The target was a DUF2716 domain-containing protein from Rhodococcus.

Target sequence: MTEPTPSITFDLRAPTDVAGAWSSRFDAVNAEALRCFVTEFADDPIFVVLDWQHTCSRLDAAVHASTPDTEWRVPVYPNGDYYIFLRDDLSEGTFGHPWEQSLCVFGERLLASLGRTLATWLPVTRIDGRRPEDT

Starting minibinder sequence: MSPAARRPKARIRPILAFLRSAAERERRKGTLSDREARSLVNFFGRMLQALVEGNDDLFGVSRAILQ

In silico complex, binder last:
Amino acid sequence: MTEPTPSITFDLRAPTDVAGAWSSRFDAVNAEALRCFVTEFADDPIFVVLDWQHTCSRLDAAVHASTPDTEWRVPVYPNGDYYIFLRDDLSEGTFGHPWEQSLCVFGERLLASLGRTLATWLPVTRIDGRRPEDT
Amino acid sequence: MSPAARRPKARIRPILAFLRSAAERERRKGTLSDREARSLVNFFGRMLQALVEGNDDLFGVSRAILQ
């Protein structure tokens, strides 16, 4: 499968439990993504959010993180459709696969932060768009 | 990643190739029809092109940034 480079795609269907401080994998993945968006891009924490067949928008991750209501309008964790979060220069982002039930994290900074965390929670489906058995 | 934003189509091409690959996979599985697979690629392709051209007219101006 063709995916951005560098990238890691994580399996969201795995039985791995992250229920510690979080009530669900959905909440855990979204919270960690938000934390990394804010910490890695603190000077300009803006992401373009692409939502297939709906209005696309910009997310200020710092404002979202500081808002008492932390409900996501479009979540990083895919829960219904293809959701893409991108830096304006297209170098960093996430891609939620709603039917595969997977999350692709790409870009050097997000892989070193969000990708590192998810690798301790979830199995890896692909690295740079390649499955281990297909390389 | 390229350090310069001098080649907008070069920045889009990897993402669009990714979207085509994802759409084709779902089409082969029967999850998406041929029309839906094309629509997915066309939709995201238009949004990516608008993004690199600096055309925000296709993006919602809303309190979504604050939500």
């Amino acid at each position: 499968m063709t995916e951005p480079t560098p990238s890691i795609t994580f399996d969201l269907r795995a039985p791995t439990d992250v229920a510690g401080a979080w009530s669900s994998r959905f909440d855990a993945v979204n919270a960690e993504a938000l934390r990394c968006f804010v910490t890695e891009f603190a000077d300009d924490p803006i992401f373009v959010v692409l939502d297939w067949q709906h209005t696309c928008s910009r997310l200020d991750a710092a404002v979202h993180a500081s808002t008492p209501d932390t409900e996501w309008r479009v979540p990083v964790y895919p829960n219904g459709d293809y959701y893409i979060f991108l830096r304006d220069d297209l170098s960093e982002g996430t891609f939620g696969h709603p039917w595969e039930q997977s999350l692709c994290v790409f870009g050097e900074r997000l892989l070193a932060s969000l990708g590192r965390t998810l690798a301790t929670w979830l199995p890896v489906t692909r690295i740079d768009g390649r499955r281990p058995e297909d390389t | 990643m390229s350090p310069a934003a001098r080649r907008p189509k070069a920045r889009i091409r990897p993402i669009l190739a990714f979207l085509r690959s994802a759409a084709e996979r779902e089409r082969r599985k029967g999850t998406l029809s041929d029309r839906e697979a094309r629509s997915l690629v066309n939709f995201f392709g238009r949004m990516l092109q608008a993004l690199v051209e600096g055309n925000d007219d296709l993006f919602g101006v809303s309190r979504a940034i604050l939500q």

All structures and outcomes were computed predictions, and none was confirmed by experiment.

## Trial 1: Phe18Leu

Binder Phe18, in helix 1, contacted target Met1 through Pro4, Phe95, His97 and Cys104. With Phe18Leu, binding was expected to decrease relative to the starting design, which remained the parent sequence, meaning the best so far. The variant could not be placed reliably on the target, so no contacts explained the loss.

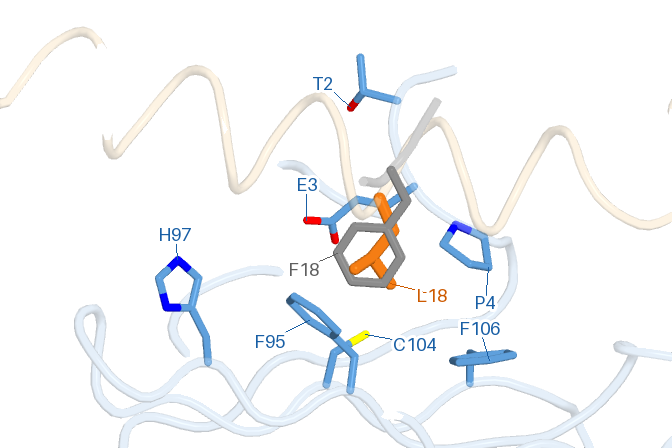
Phe18Leu near target Pro4, Phe95, His97 and Cys104, with the old side chain gray, the new one orange and target residues blue. The close-ups each come from a single predicted structure, whose polar contacts are dashed; a bond that most other predictions lack is treated as absent in the text.

## Trial 2: Leu40Ile/Gly54Glu

Binder Leu40, in helix 2, lay against target Trp52 and Tyr82, while binder loop residue Gly54 had no persistent contact. Leu40Ile/Gly54Glu was predicted to leave the binder less able to bind and was dropped. No dependable bound structure emerged, and the two effects could not be separated.

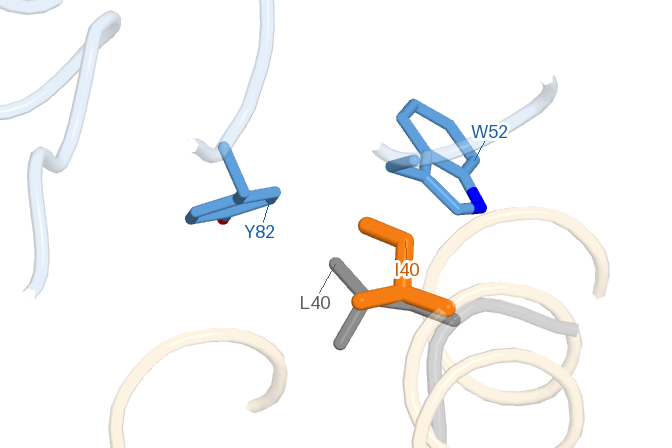
Leu40Ile beside target Trp52 and Tyr82.

## Trial 3: Phe59Glu

Binder Phe59, in helix 3, rested on target Val48 and Cys56. Predicted affinity following Phe59Glu turned out much higher, and the replacement was kept. Glu59 contacted target Thr55 and Ser57 and took over from binder Gly60 in forming a backbone hydrogen bond with target Cys56. Binder Asp56 gained a backbone hydrogen bond to target Arg58, and binder Leu58 met target Val48 and Ser57. A polar residue probably let this segment settle better along the target strand.

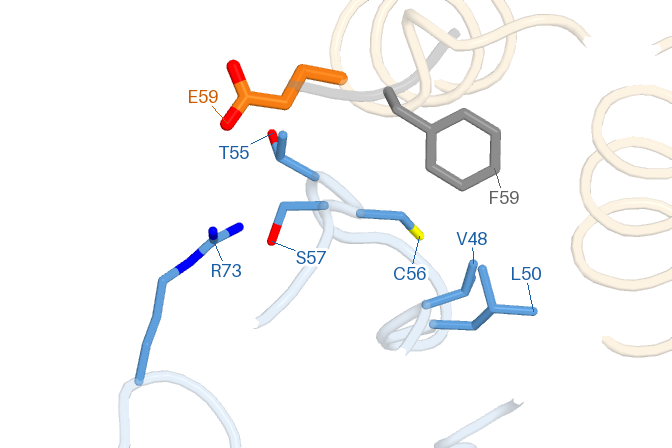
Phe59Glu with target Val48, Thr55, Cys56 and Ser57.

## Trial 4: Lys29Arg/Phe43Asn

Binder Lys29, in helix 1, made no lasting contact, whereas binder Phe43, in helix 2, touched target Asp51, Trp52 and Cys56. Lys29Arg/Phe43Asn was expected to bind less avidly than the parent sequence and was rejected. Arg29 stayed uninvolved, and Asn43 only grazed target Trp52. Loss of the aromatic ring was the likelier cause, although it was not isolated.

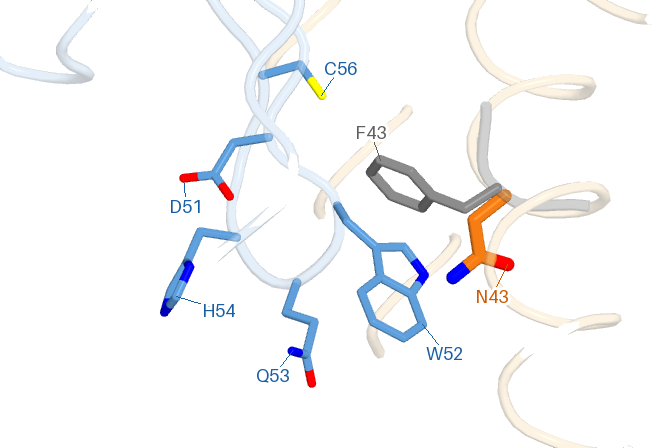
Phe43Asn with target Asp51, Trp52 and Cys56.

## Trial 5: Phe18Met

Binder Phe18 now touched target Met1 through Pro4 and Phe95. With the parent sequence as the baseline, Phe18Met raised computed affinity and was carried forward. Met18 retained target Glu3, Pro4 and Phe95, while binder Pro14, Ile15 and Leu19 gained target Pro4, Leu86 and Ile84, respectively. Flexible, unbranched methionine may have seated helix 1 better than rigid phenylalanine or branched leucine.

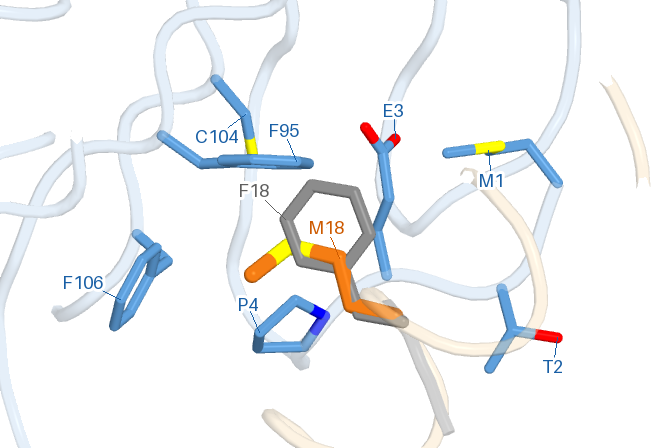
Phe18Met among target Glu3, Pro4, Phe95 and Cys104.

## Trial 6: Leu51Lys

Binder Leu51, in helix 2, contacted target Val48. The modelled interface of Leu51Lys was about as favorable as that of the parent sequence, which was retained. Lys51 kept that contact and formed a salt bridge with target Asp88, but repulsion from nearby target Arg58 may have cancelled the benefit.

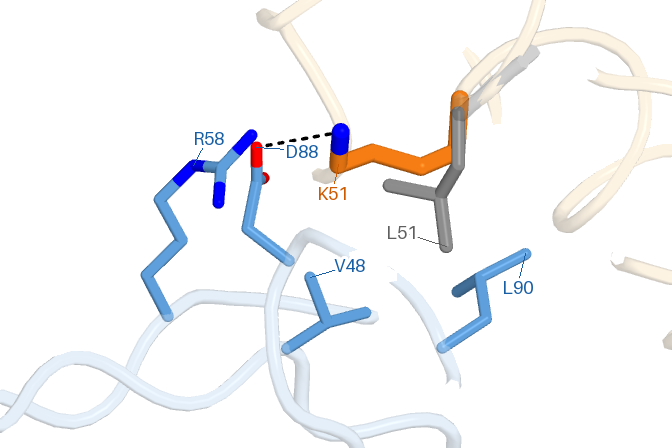
Leu51Lys with target Val48, Arg58, Asp88 and Leu90.

## Trial 7: Glu59Lys

Binder Glu59 lay against target Thr55 and Ser57 and shared a backbone hydrogen bond with target Cys56. Once Glu59Lys was introduced, binding was expected to decrease sharply, so glutamate stayed. Lys59 held no stable contact, and the neighboring links from binder Asp56 and Leu58 to target Arg58 and Ser57 were partly lost. The charge reversal plausibly disfavored docking near the positive target Arg58.

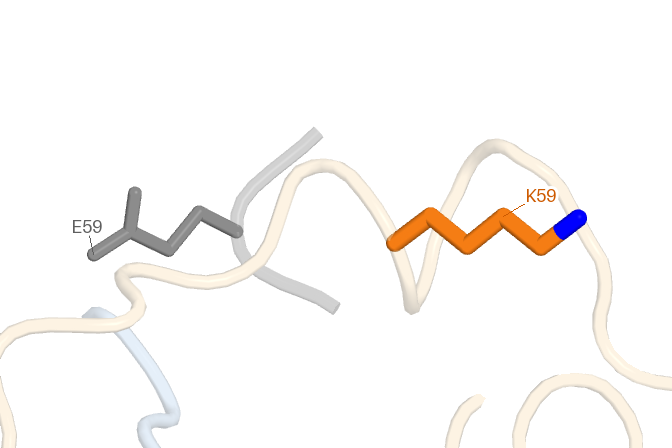
Glu59Lys with the old binder overlaid on the new pose and no target residue within drawing range.

## Trial 8: Pro8Leu/Leu40Tyr

Binder Pro8, in helix 1, touched target Leu90, and binder Leu40 touched target Trp52 and Tyr82. Pro8Leu/Leu40Tyr was predicted to leave the binder less able to bind and was discarded. Both positions kept their partners, and Leu8 added target Asp89, but binder Pro14, Ile15 and Phe43 lost contacts. Added bulk at either site may have shifted the helices.

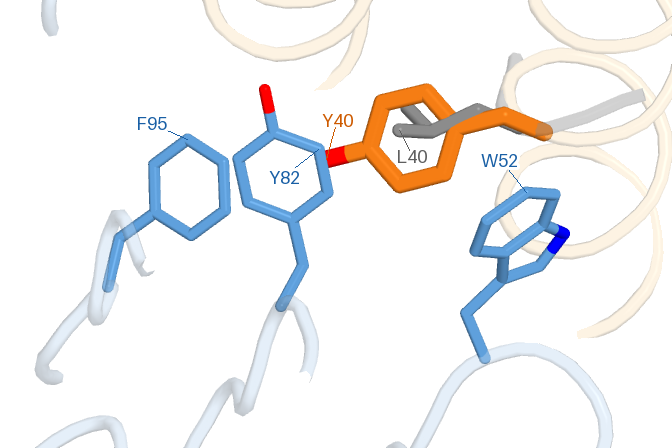
Leu40Tyr beside target Trp52, Tyr82 and Phe95.

## Trial 9: Ser62Leu

Binder Ser62, in helix 3, sat against target Thr55 and Cys56 and hydrogen-bonded to the latter's backbone. Computed affinity following Ser62Leu was much lower, and serine was retained. Leu62 touched the same residues but had no hydroxyl for that bond, and binder Asp56 lost its backbone hydrogen bond to target Arg58. The site appeared to need a small polar side chain.

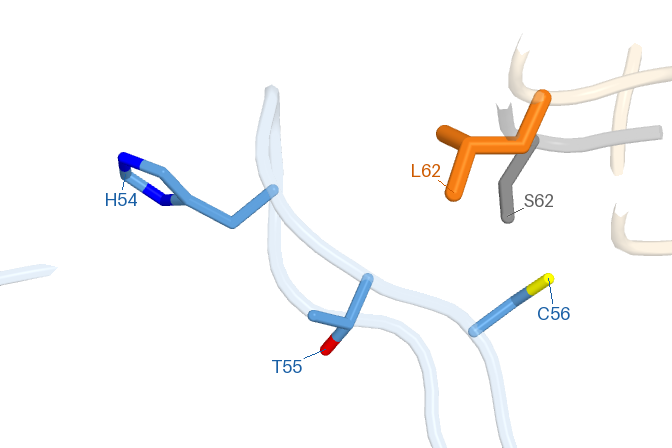
Ser62Leu with target His54, Thr55 and Cys56.

## Trial 10: Ser21Pro/Leu48Ala

Binder Ser21, in helix 1, hydrogen-bonded to the backbone of target Thr2, and binder Leu48, in helix 2, contacted target Leu90. Ser21Pro/Leu48Ala was expected to bind far less avidly than the parent sequence and was dropped. Pro21 touched target Thr2 without the bond, and Ala48 had no consistent partner. Helix distortion by proline, lost hydrophobic contact or both could have been responsible.

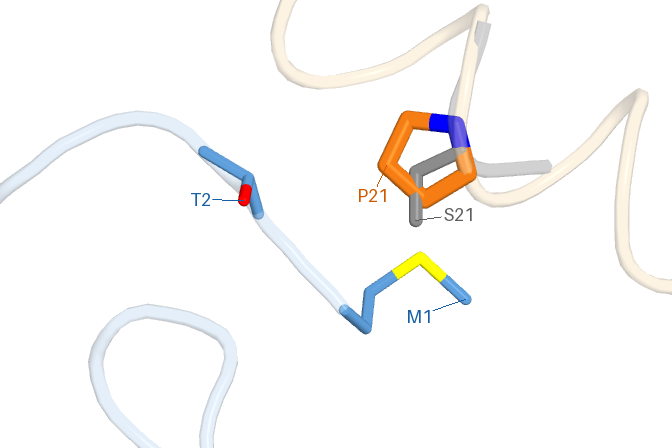
Ser21Pro beside target Met1 and Thr2.

## Trial 11: Pro8Arg

Binder Pro8 still rested on target Leu90. Relative to the parent sequence, Pro8Arg raised predicted affinity and was adopted. Arg8 contacted target Asp89 and Leu90, and binder Leu51 also reached that leucine. A positive charge probably suited this acidic loop, although Arg8 formed no salt bridge.

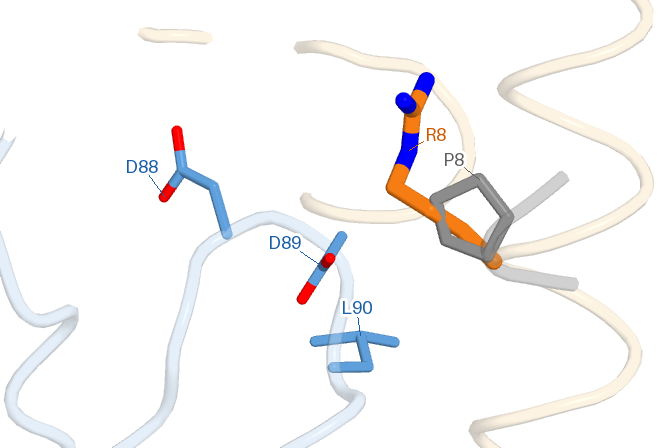
Pro8Arg with target Asp88, Asp89 and Leu90.

## Trial 12: Ala17Val

Binder Ala17, in helix 1, touched target Thr2. The computed interface of Ala17Val was roughly as good as that of the parent sequence, and alanine stayed. Val17 met the same residue, suggesting that its extra bulk found nothing further to engage.

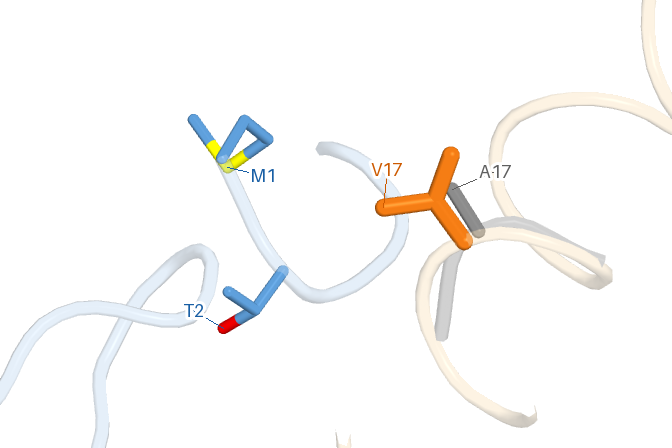
Ala17Val beside target Met1 and Thr2.

## Trial 13: Leu40Ile

Binder Leu40, against target Trp52 and Tyr82, was this time replaced alone. With Leu40Ile, binding was expected to stay level with the parent sequence, which was kept. Ile40 preserved both contacts, as suited a similar hydrophobic residue. This implicated Gly54Glu in trial 2, although the parent sequence had since changed.

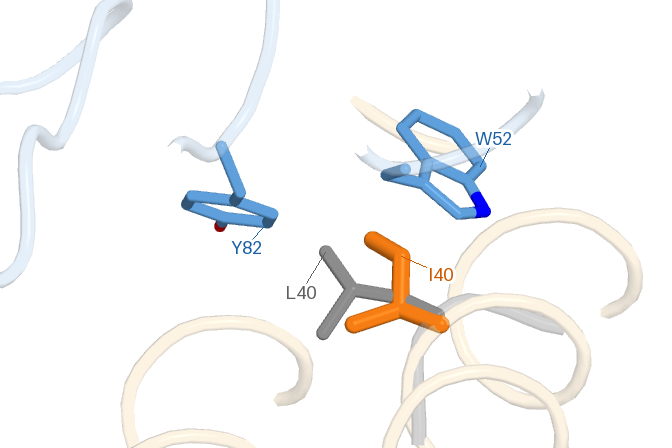
Leu40Ile with target Trp52 and Tyr82.

## Trial 14: Phe43Ala

Binder Phe43 lay across target Asp51, Trp52 and Cys56. Phe43Ala was predicted to leave the binder much less able to bind and was rejected. Ala43 made no sustained contact, binder Asp56 lost its salt bridge to target Arg58, and binder Glu59 lost its backbone bond to target Cys56. The ring apparently also helped hold the adjoining segment in place.

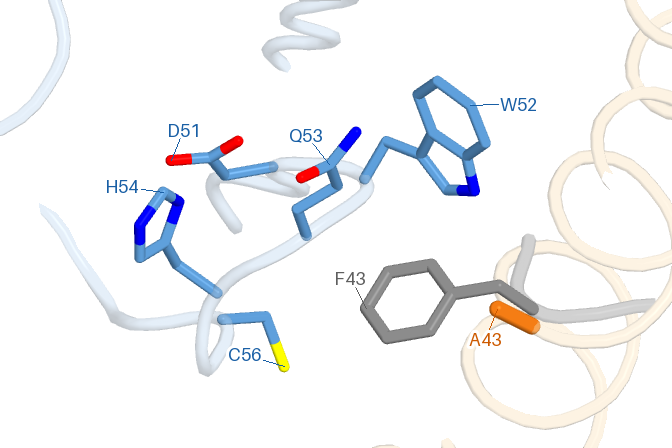
Phe43Ala with target Asp51, Trp52 and Cys56.

## Trial 15: Arg11Ala/Phe43Val

Binder Arg11, in helix 1, formed a salt bridge and a hydrogen bond with target Asp89 and touched target Leu90 and Ser91. Binder Phe43 still contacted target Asp51, Trp52 and Cys56. Modelled affinity following Arg11Ala/Phe43Val turned out far lower, and neither replacement was kept. Ala11 retained only target Leu90, and Val43 only target Trp52. Either truncation could have contributed, though trial 14 suggested that losing the ring could suffice.

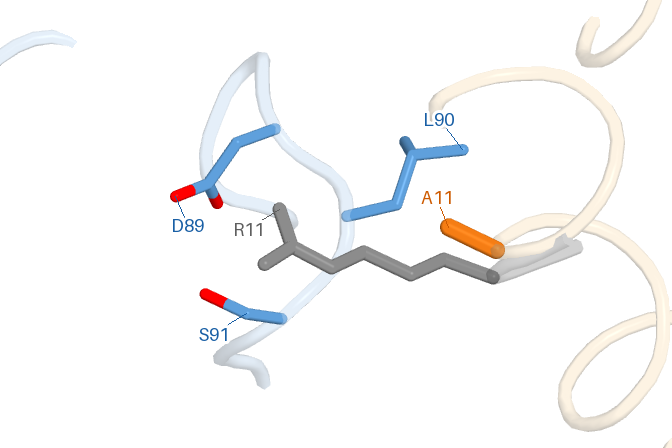
Arg11Ala with target Asp89, Leu90 and Ser91.

## Trial 16: Arg8Tyr

Binder Arg8 contacted target Asp89 and Leu90. Arg8Tyr was expected to bind less avidly than the parent sequence, so arginine remained. Tyr8 touched only target Leu90, and binder Ile15 and Leu51 lost target Phe106 and Leu90, respectively. This was consistent with a preference for a flexible, positive side chain beside the acidic loop.

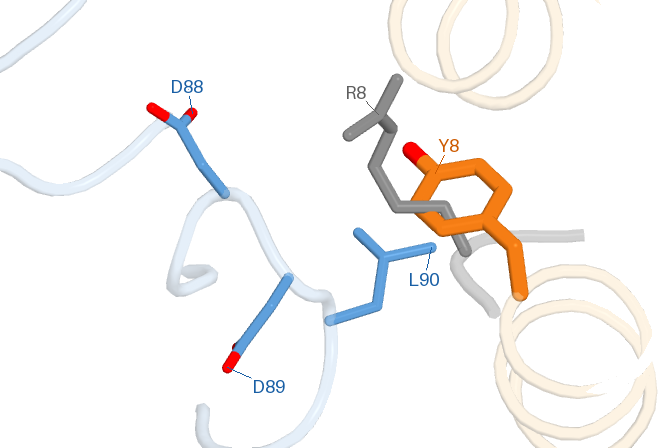
Arg8Tyr with target Asp88, Asp89 and Leu90.

## Trial 17: Ile12Ala/Leu40Arg

Binder Ile12, in helix 1, only brushed target Leu90, while binder Leu40 lay on target Trp52 and Tyr82. Against the parent sequence, Ile12Ala/Leu40Arg raised predicted affinity, and both replacements were kept. Ala12 remained marginal. Arg40 preserved both aromatic contacts and added a salt bridge to target Asp81, while binder Leu19 and Ala22 gained contacts with target Tyr82. The new charge pair was a plausible cause, but neither replacement was tested alone.

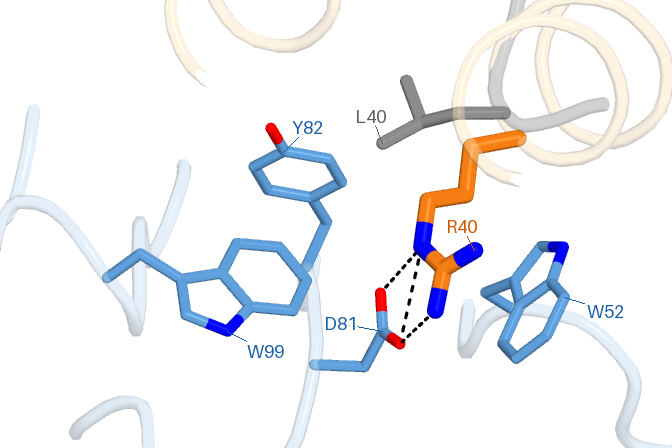
Leu40Arg with target Trp52, Asp81, Tyr82 and Trp99.

## Final design and target preferences

The best design, Pro8Arg/Ile12Ala/Phe18Met/Leu40Arg/Phe59Glu, was predicted to bind far better than the starting design, and its interface was modelled with confidence.

Final sequence: MSPAARRRKARARPILAMLRSAAERERRKGTLSDREARSRVNFFGRMLQALVEGNDDLEGVSRAILQ

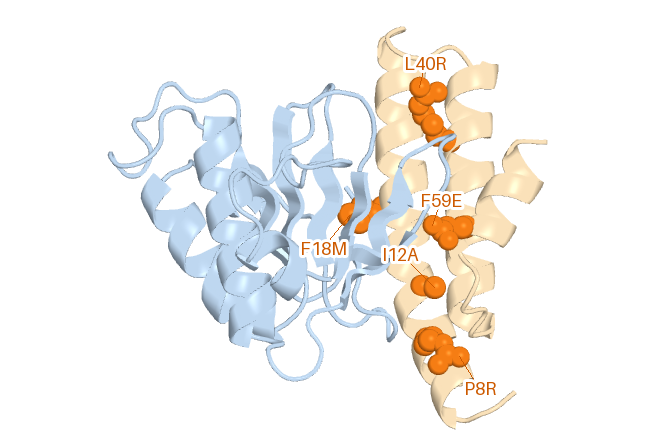
The final complex, with the target pale blue, the binder pale orange and side chains differing from the start as orange spheres.

The predictions favored a hydrophobic center, with an aromatic ring at binder position 43 against target Trp52 and Cys56, and flexible methionine at 18 against target Pro4 and Phe95. Binder Ile15, Leu19, Phe44 and Met47 completed this surface but were never varied. Around it, the favored binder placed Arg8 and Arg11 by target Asp89, and Arg40 by target Asp81. Along target Thr55 to Arg58, it used acidic Asp56 and Glu59 and a small, hydrogen-bonding Ser62.

In the binder, the predictions argued against small side chains at 43, lysine or phenylalanine at 59, leucine at 18 or 62, and tyrosine at 8. Gly54Glu, Pro8Leu, Leu40Tyr, Ser21Pro, Leu48Ala and Arg11Ala also warranted caution, although each was disfavored only as part of a pair.